# Side-chain changes in a minibinder against a bacterial spore coat polysaccharide synthesis protein

The starting design is a 90-residue minibinder that lays its fourth strand along a strand of its target, a bacterial spore coat polysaccharide synthesis protein. Every structure and binding outcome here comes from computation rather than experiment.

Target sequence: MKILSPYQTFEDERGILLGLLNEGNWEEFNYLETKSGLSRGNHYHKLTREFFFIIEGEGEIHIQDEFGLVTEYPFKPKDLFVIEPGENHTFYCKSDTKWINALSKKFDNEAPDIHRR

Starting design: MKETARDPEKVKELIKLLMEIAPQYKKHLEEPYKNENLEGQVIIDPDEDPNYVKVTVTAIQPIDGKDIGVRLVLRIKRKDYEKLVKIVNQ

Modelled complex:
């Protein structure tokens, strides 16, 4: 998993602008809400990269490799990261979470790029 | 039964042993092992599968110029449990 920083941050008395994505090829953009105590994912993609940004909420991202090692990363508001192809990922939301993602390949309902190990 | 090591010397020794007995994890363990200022612990817990033990290495890792506290959760064959506990209890 690649942890990122905003490519631009501008803050004044009106508020803040965070530059989230200005590089790469992204075909789909989604808004997500997940209730406290629930999880999402537990799968990997063969071809698709996923960008994530946390608007609100706290929790953990569990990345599992092909050997069964799990790396547990904390997440908090304003965190952004990319999940690469082959990374099995699960999001455990410890609080109500509002977040967005972008997919490098749009989701194909007829041939989903979703796989389990 | 839960065993925990927080002594920096024991933590480094445990990480070295883990890389030897479970070489499939070596890539992920090399960074915390070589960190001269390692702040972390090693926790040995029961695994859901009785043929294994769960070993958690907590460490601060430099990721994209930020220090991120992560937990590396390893499944270790139960036959190697006594080797790990021996270091914990030195």
């Amino acid at each position: 998993m690649k942890i990122l920083s905003p490519y631009q941050t501008f803050e004044d008395e009106r508020g803040i602008l965070l530059g989230l994505l200005n590089e790469g090829n992204w075909e789909e953009f989604n808004y997500l809400e997940t209730k406290s105590g629930l999880s999402r994912g537990n799968h990997y993609h063969k071809l698709t990269r996923e960008f994530f940004f946390i608007i609100e909420g706290e929790g953990e991202i569990h990345i599992q490799d092909e050997f069964g090692l799990v790396t547990e990363y904390p997440f908090k508001p304003k965190d952004l990261f990319v999940i690469e192809p082959g990374e099995n990922h699960t999001f455990y939301c410890k609080s109500d979470t509002k977040w967005i993602n972008a997919l490098s390949k749009k989701f194909d309902n007829e041939a989903p790029d979703i796989h389990r190990r | 039964m839960k065993e925990t090591a927080r002594d920096p010397e024991k933590v480094k020794e445990l990480i070295k042993l883990l890389m030897e007995i479970a070489p499939q994890y070596k890539k992920h363990l090399e960074e915390p092992y070589k960190n001269e200022n390692l702040e972390g612990q090693v926790i040995i817990d029961p695994d859901e599968d009785p043929n294994y033990v769960k070993v958690t290495v907590t460490a601060i890792q430099p990721i994209d110029g930020k220090d991120i506290g992560v937990r590396l959760v390893l499944r270790i064959k139960r036959k190697d449990y006594e080797k790990l506990v021996k270091i914990v209890n030195q």

Target residues are always marked as such; all others belong to the binder. On strand 4, R71 and V73 form backbone hydrogen bonds with target E72 and V70, respectively, and R71 makes salt bridges with target E60 and E72. V70 lies against target Y73, and L72 against target T71. From helix 2, Q24 meets target F67, while Y25 and H28 cover target L69. At the other end of the site, I63 and I68 rest on target I3, with I68 also reaching target P74. Each mutant is built on and compared with the best design so far, called the reference.

1. H28K replaces the helix 2 histidine that rests on target L69. As a result, predicted affinity is gained. The lysine keeps that contact and adds a hydrogen bond to target Y73, probably because its long, flexible chain can carry an amine to the tyrosine hydroxyl. This mutant becomes the reference.

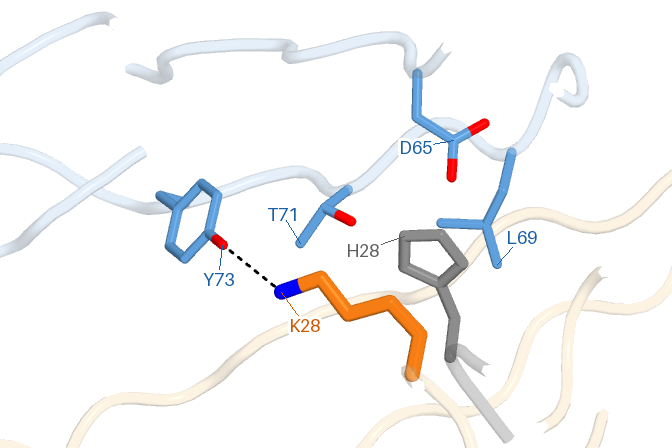
H28K with target D65, L69, T71 and Y73, showing the old side chain in gray, the new one in orange and target residues in blue. Only one of the repeated predictions is pictured each time, with dashes for its possible hydrogen bonds; some don't hold up in repeat predictions, and the text doesn't count them.

2. K28L/L72F changes the lysine contacting target L69 and Y73 and the leucine on target T71. Against the reference, the mutant ranks far lower for predicted binding. It has no reliable placement on the target. Leucine cannot supply the lysine's hydrogen bond, which may contribute, but the two changes are not separated.

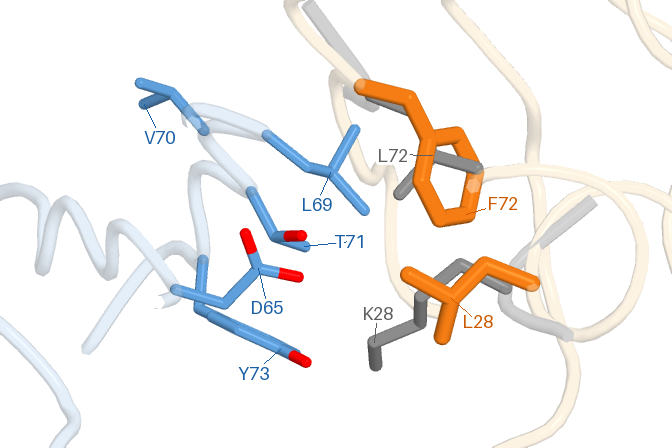
K28L/L72F with target D65, L69, V70, T71 and Y73.

3. Y25M/V73N alters the tyrosine on target L69 and the valine that pairs with target V70 and touches target E72. With these changes, the binder likely ranks far below the reference. Its bound position is uncertain. Losing the ring may weaken packing, and asparagine generally suits a strand less well than valine.

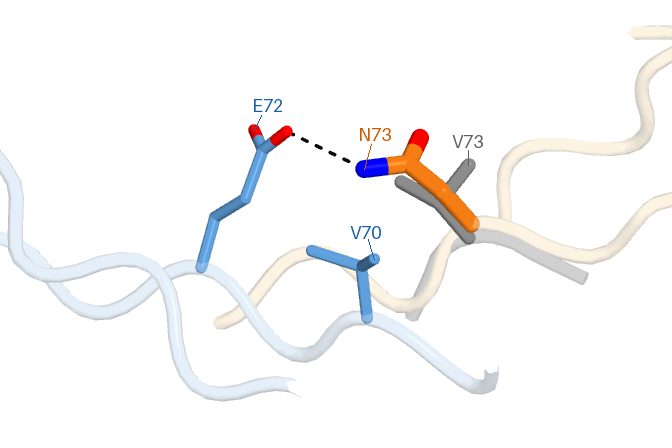
V73N with target V70 and E72.

4. Y25R/I68N replaces the side chains covering target L69 and target I3 and P74, respectively. The binder is now predicted to bind far less readily. No dependable complex emerges, plausibly because charged or polar groups now face hydrophobic patches at both ends of the site.

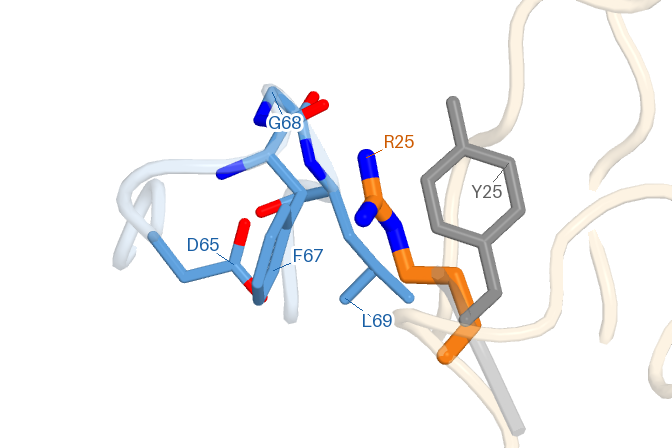
Y25R laid onto the reference pose, with target D65, F67, G68 and L69.

5. Y25V/K28F changes two helix residues on target L69, including the hydrogen-bond donor to target Y73. In this model, the pair appears to leave the binder much worse at binding. The new contacts cannot be assigned. Valine's short reach and phenylalanine's lack of a donor are both possible causes.

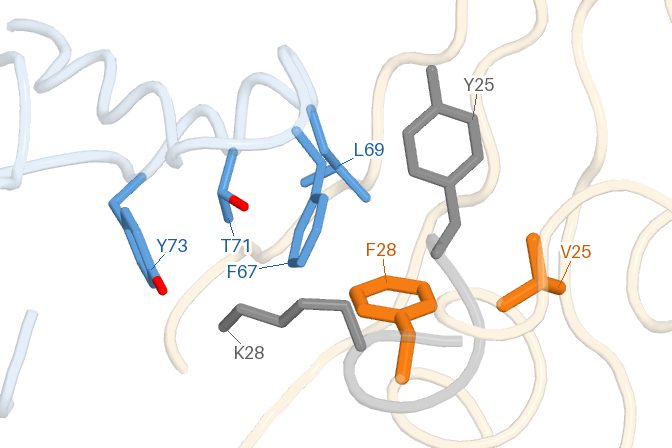
Y25V/K28F laid onto the reference pose, with target F67, L69, T71 and Y73.

6. R71K/L72H replaces the arginine bridging target E60 and E72 and the leucine on target T71. As a result, predicted affinity is lost. K71 retains backbone pairing and packing with target E72 but forms no salt bridge. H72 touches and hydrogen-bonds to target T71, while V73 loses contact with target E72. The new polar bond apparently does not offset what is given up.

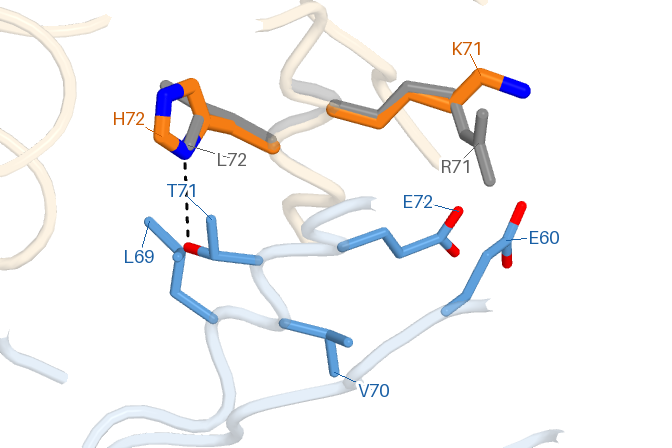
R71K/L72H with target E60, L69, V70, T71 and E72.

7. Q24V/Y25I changes the helix neighbours that meet target F67 and L69. Benchmarked against the reference, the mutant ranks far lower for computed binding. The model cannot place it with confidence. Both new residues are beta-branched, which may strain the helix, and isoleucine lacks tyrosine's broad ring.

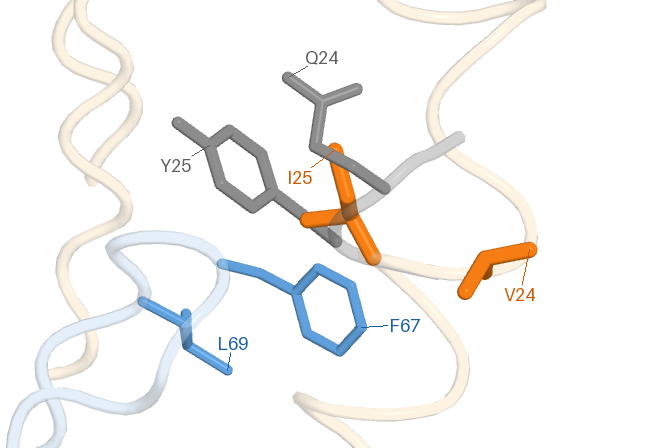
Q24V/Y25I with target F67 and L69.

8. P32L replaces a helix 2 proline that has no persistent contact with the target. With this change, the binder likely ranks below the reference. Leucine makes no lasting contact either, and I68 loses its packing against target P74. An indirect shift in the fold is possible, but local contacts do not explain the result.

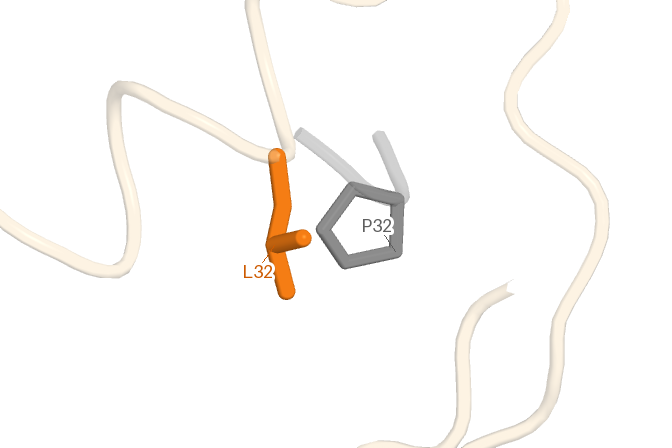
P32L, with no target residue near enough to be drawn.

9. R71K/L72W again changes the arginine bridging target E60 and E72 and the leucine on target T71. The binder is now predicted to bind far more readily. K71 keeps its backbone bond and packing with target E72 without the salt bridges, and W72 spans target L69 and T71. Mutant 6 shares R71K, so the difference between them points to tryptophan, whose large ring probably covers this surface more fully. Both changes enter the reference.

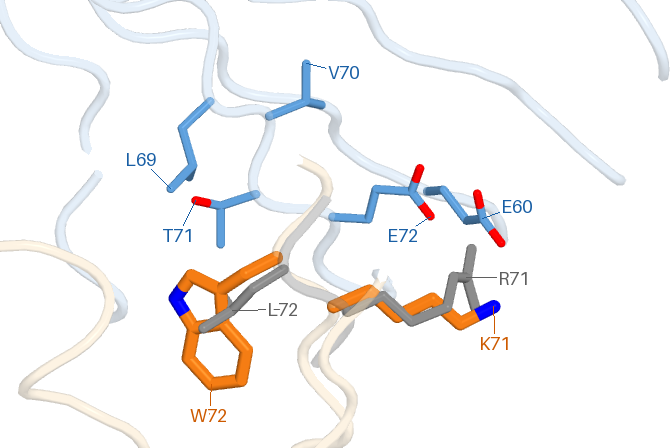
R71K/L72W with target E60, L69, V70, T71 and E72.

10. Y25A/K71Q replaces the tyrosine, which now touches target F67 as well as target L69, and the lysine lying along target E72. In this model, the binder appears much worse at binding. A25 only grazes target L69, and Q71 keeps the backbone bond but not the packing. Lost surface coverage at either position could be responsible.

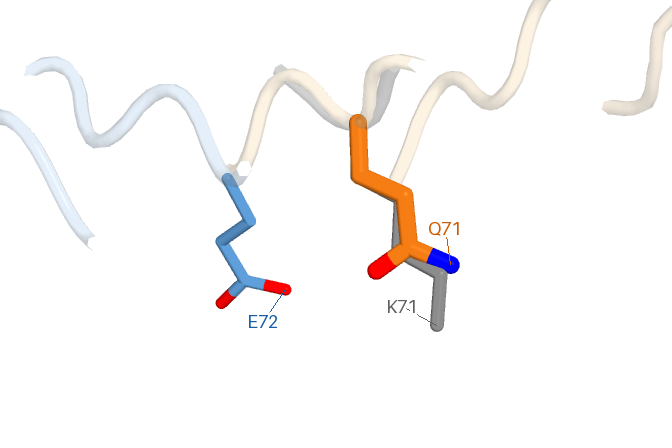
K71Q with target E72.

11. K28A shortens a lysine that, in the current reference, touches target L69 but no longer bonds to target Y73. Predicted affinity is neither appreciably gained nor lost. Alanine still reaches target L69, suggesting that the long chain adds little in this setting. The reference keeps K28.

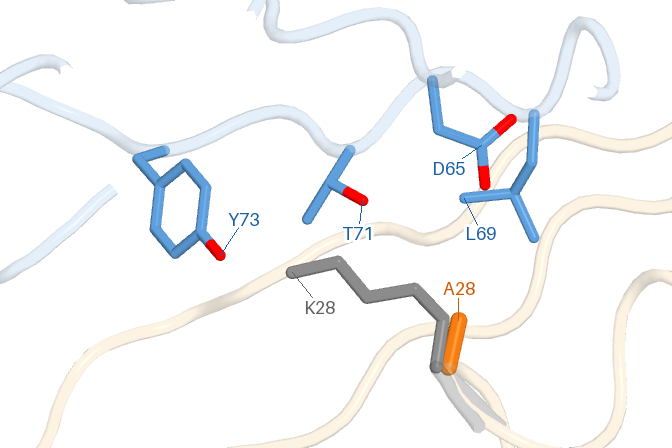
K28A with target D65, L69, T71 and Y73.

12. Y25F/V73A removes the hydroxyl from the ring on target F67 and L69 and trims the valine that pairs with target V70 and touches target E72. Against the reference, the mutant ranks far lower for predicted binding. No trustworthy bound arrangement is found. Alanine may weaken the strand pairing, although a role for the hydroxyl cannot be excluded.

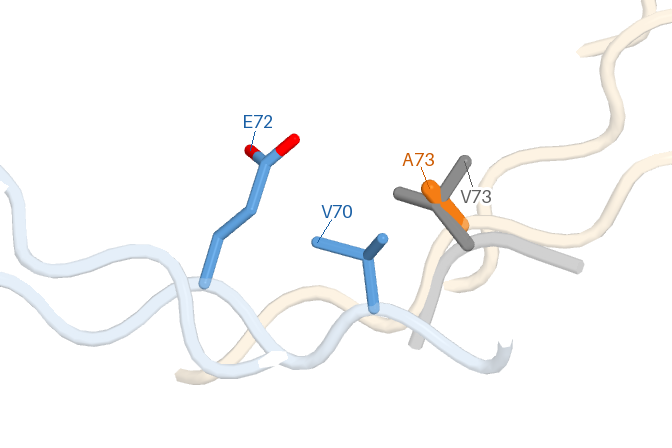
V73A with target V70 and E72.

13. G69M/V70N changes a strand 4 glycine that only brushes target E72 and P74, and the valine on target Y73. With this pair, the binder likely ranks far below the reference. Its position on the target is unresolved. Methionine may crowd the paired strands, or asparagine may be a poor partner for the aromatic ring.

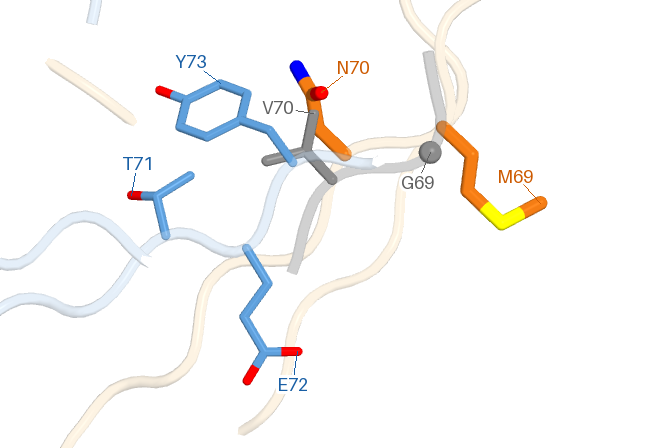
G69M/V70N with target T71, E72 and Y73.

14. W72V replaces the tryptophan spanning target L69 and T71. The binder is now expected to bind far less readily. No well-defined complex is obtained. Valine suits strands, so this single change suggests that the position depends on the size and reach of the ring.

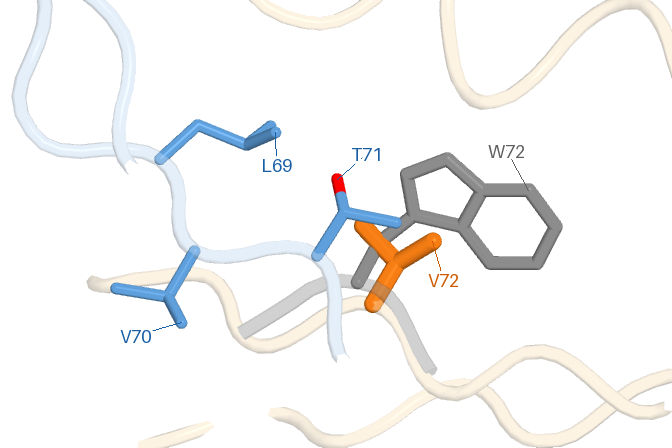
W72V with target L69, V70 and T71.

15. Y25L puts an aliphatic side chain in place of the tyrosine on target F67 and L69. In this model, it appears to leave the binder much worse at binding. Leucine touches only target L69, and K66 loses a hydrogen bond to the backbone of target L4. Hydrophobicity alone seems insufficient, perhaps because covering target F67 helps seat the whole binder.

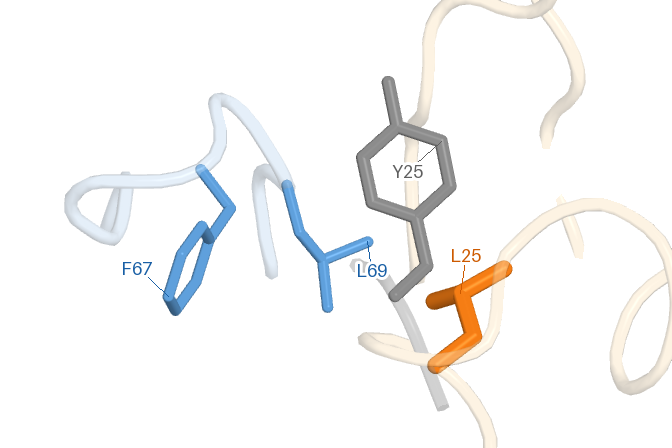
Y25L with target F67 and L69.

16. Q24V/I63L changes the glutamine on target F67 and the strand 3 isoleucine on target I3. As a result, much predicted affinity is lost. Both new residues keep those partners and D64 gains contact with target I3, but Y25 comes away from target F67. That loss echoes mutant 15 and may matter, though neither change can be singled out.

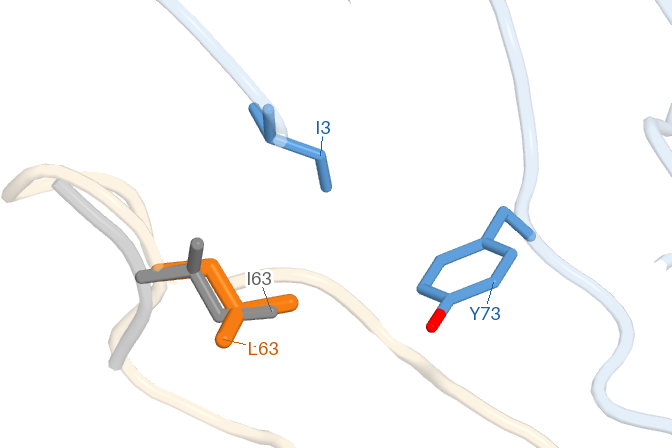
I63L with target I3 and Y73.

17. K66Q/V70M replaces the strand 4 lysine bonded to the backbone of target L4 and the valine on target Y73. Compared with the reference, the mutant ranks far lower for modelled binding. M70 still meets target Y73, but Q66 has no stable contact and Y25 again leaves target F67. Losses at both ends suggest that the binder sits differently.

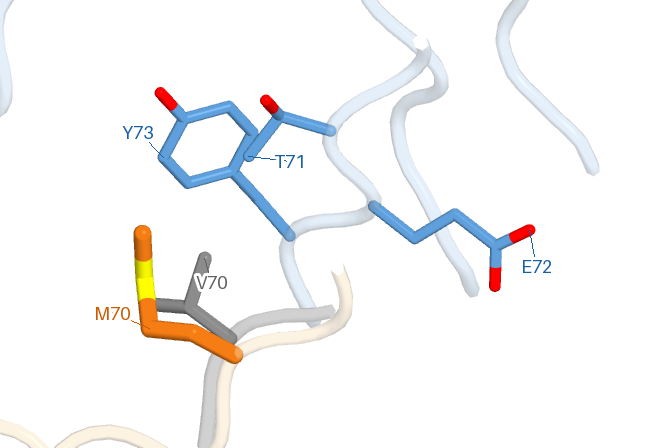
V70M with target T71, E72 and Y73.

18. P62E/V70I changes a strand 3 proline with no regular target contact and the valine on target Y73. With these changes, the binder likely ranks far below the reference. The bound geometry is too uncertain to explain the result. The proline may shape the nearby loop, or position 70 may have little spare room.

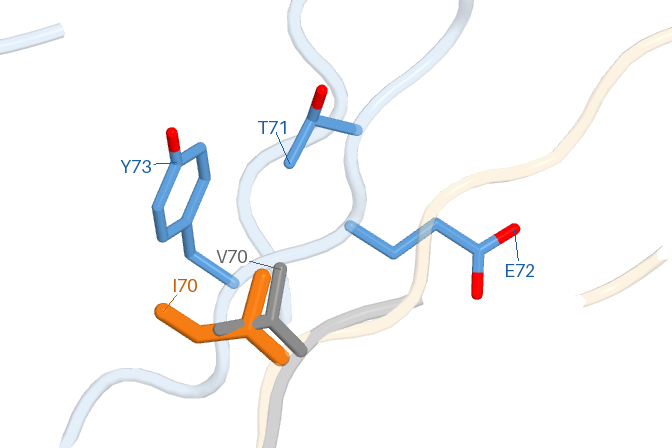
V70I with target T71, E72 and Y73.

19. D64A/L74M replaces a loop aspartate hydrogen-bonded to target S5 and a strand 4 leucine on target L69. The binder is now predicted to bind more readily. A64 nestles against target I3 and L4 and bonds to target S5 through its backbone, M74 stays on target L69, and K66 gains a salt bridge with target D79. Closer loop packing may help, but its share cannot be separated from that of methionine. Both changes are kept.

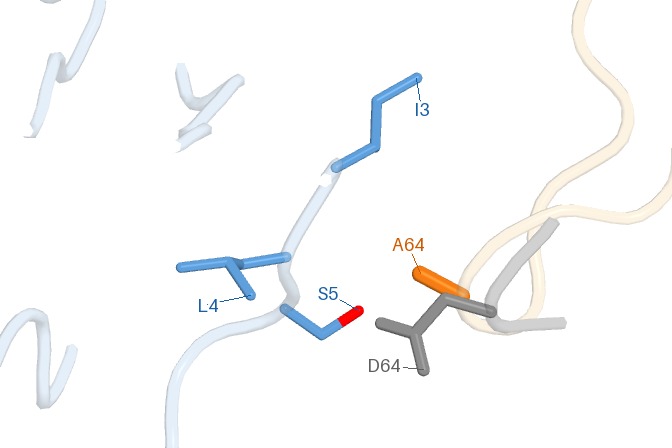
D64A with target I3, L4 and S5.

The best design overall is mutant 19, which carries H28K/D64A/R71K/L72W/L74M relative to the start. It ranks far above the starting design for predicted binding, and its interface is modelled with confidence.

Final design: MKETARDPEKVKELIKLLMEIAPQYKKKLEEPYKNENLEGQVIIDPDEDPNYVKVTVTAIQPIAGKDIGVKWVMRIKRKDYEKLVKIVNQ

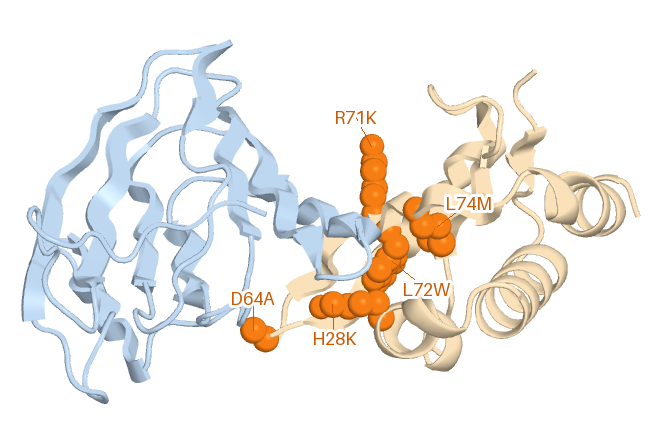
The whole final complex, with the target in pale blue, the binder in pale orange and side chains that differ from the start as orange spheres.

The predictions favor a binder that pairs its backbone at positions 71 and 73 with target E72 and V70 and covers the adjacent surface with large aromatic side chains. The clearest cases are tryptophan at 72, across target L69 and T71, and tyrosine at 25, across target F67 and L69. Alongside W72, lysine serves at 71 without salt bridges, and position 28 accepts lysine or alanine.

Other preferences rest on paired changes and are less certain. The favored design keeps Q24 on target F67, valines at 70 and 73, and isoleucines at 63 and 68 over target I3. It adds a small nonpolar residue at 64 and methionine at 74, with K66 facing target D79. The predictions argue against smaller aliphatic residues at 25 or 72 and against leucine in place of P32. More tentatively, they disfavor polar replacements at 68, 70 and 73 and added bulk at 69 or 70.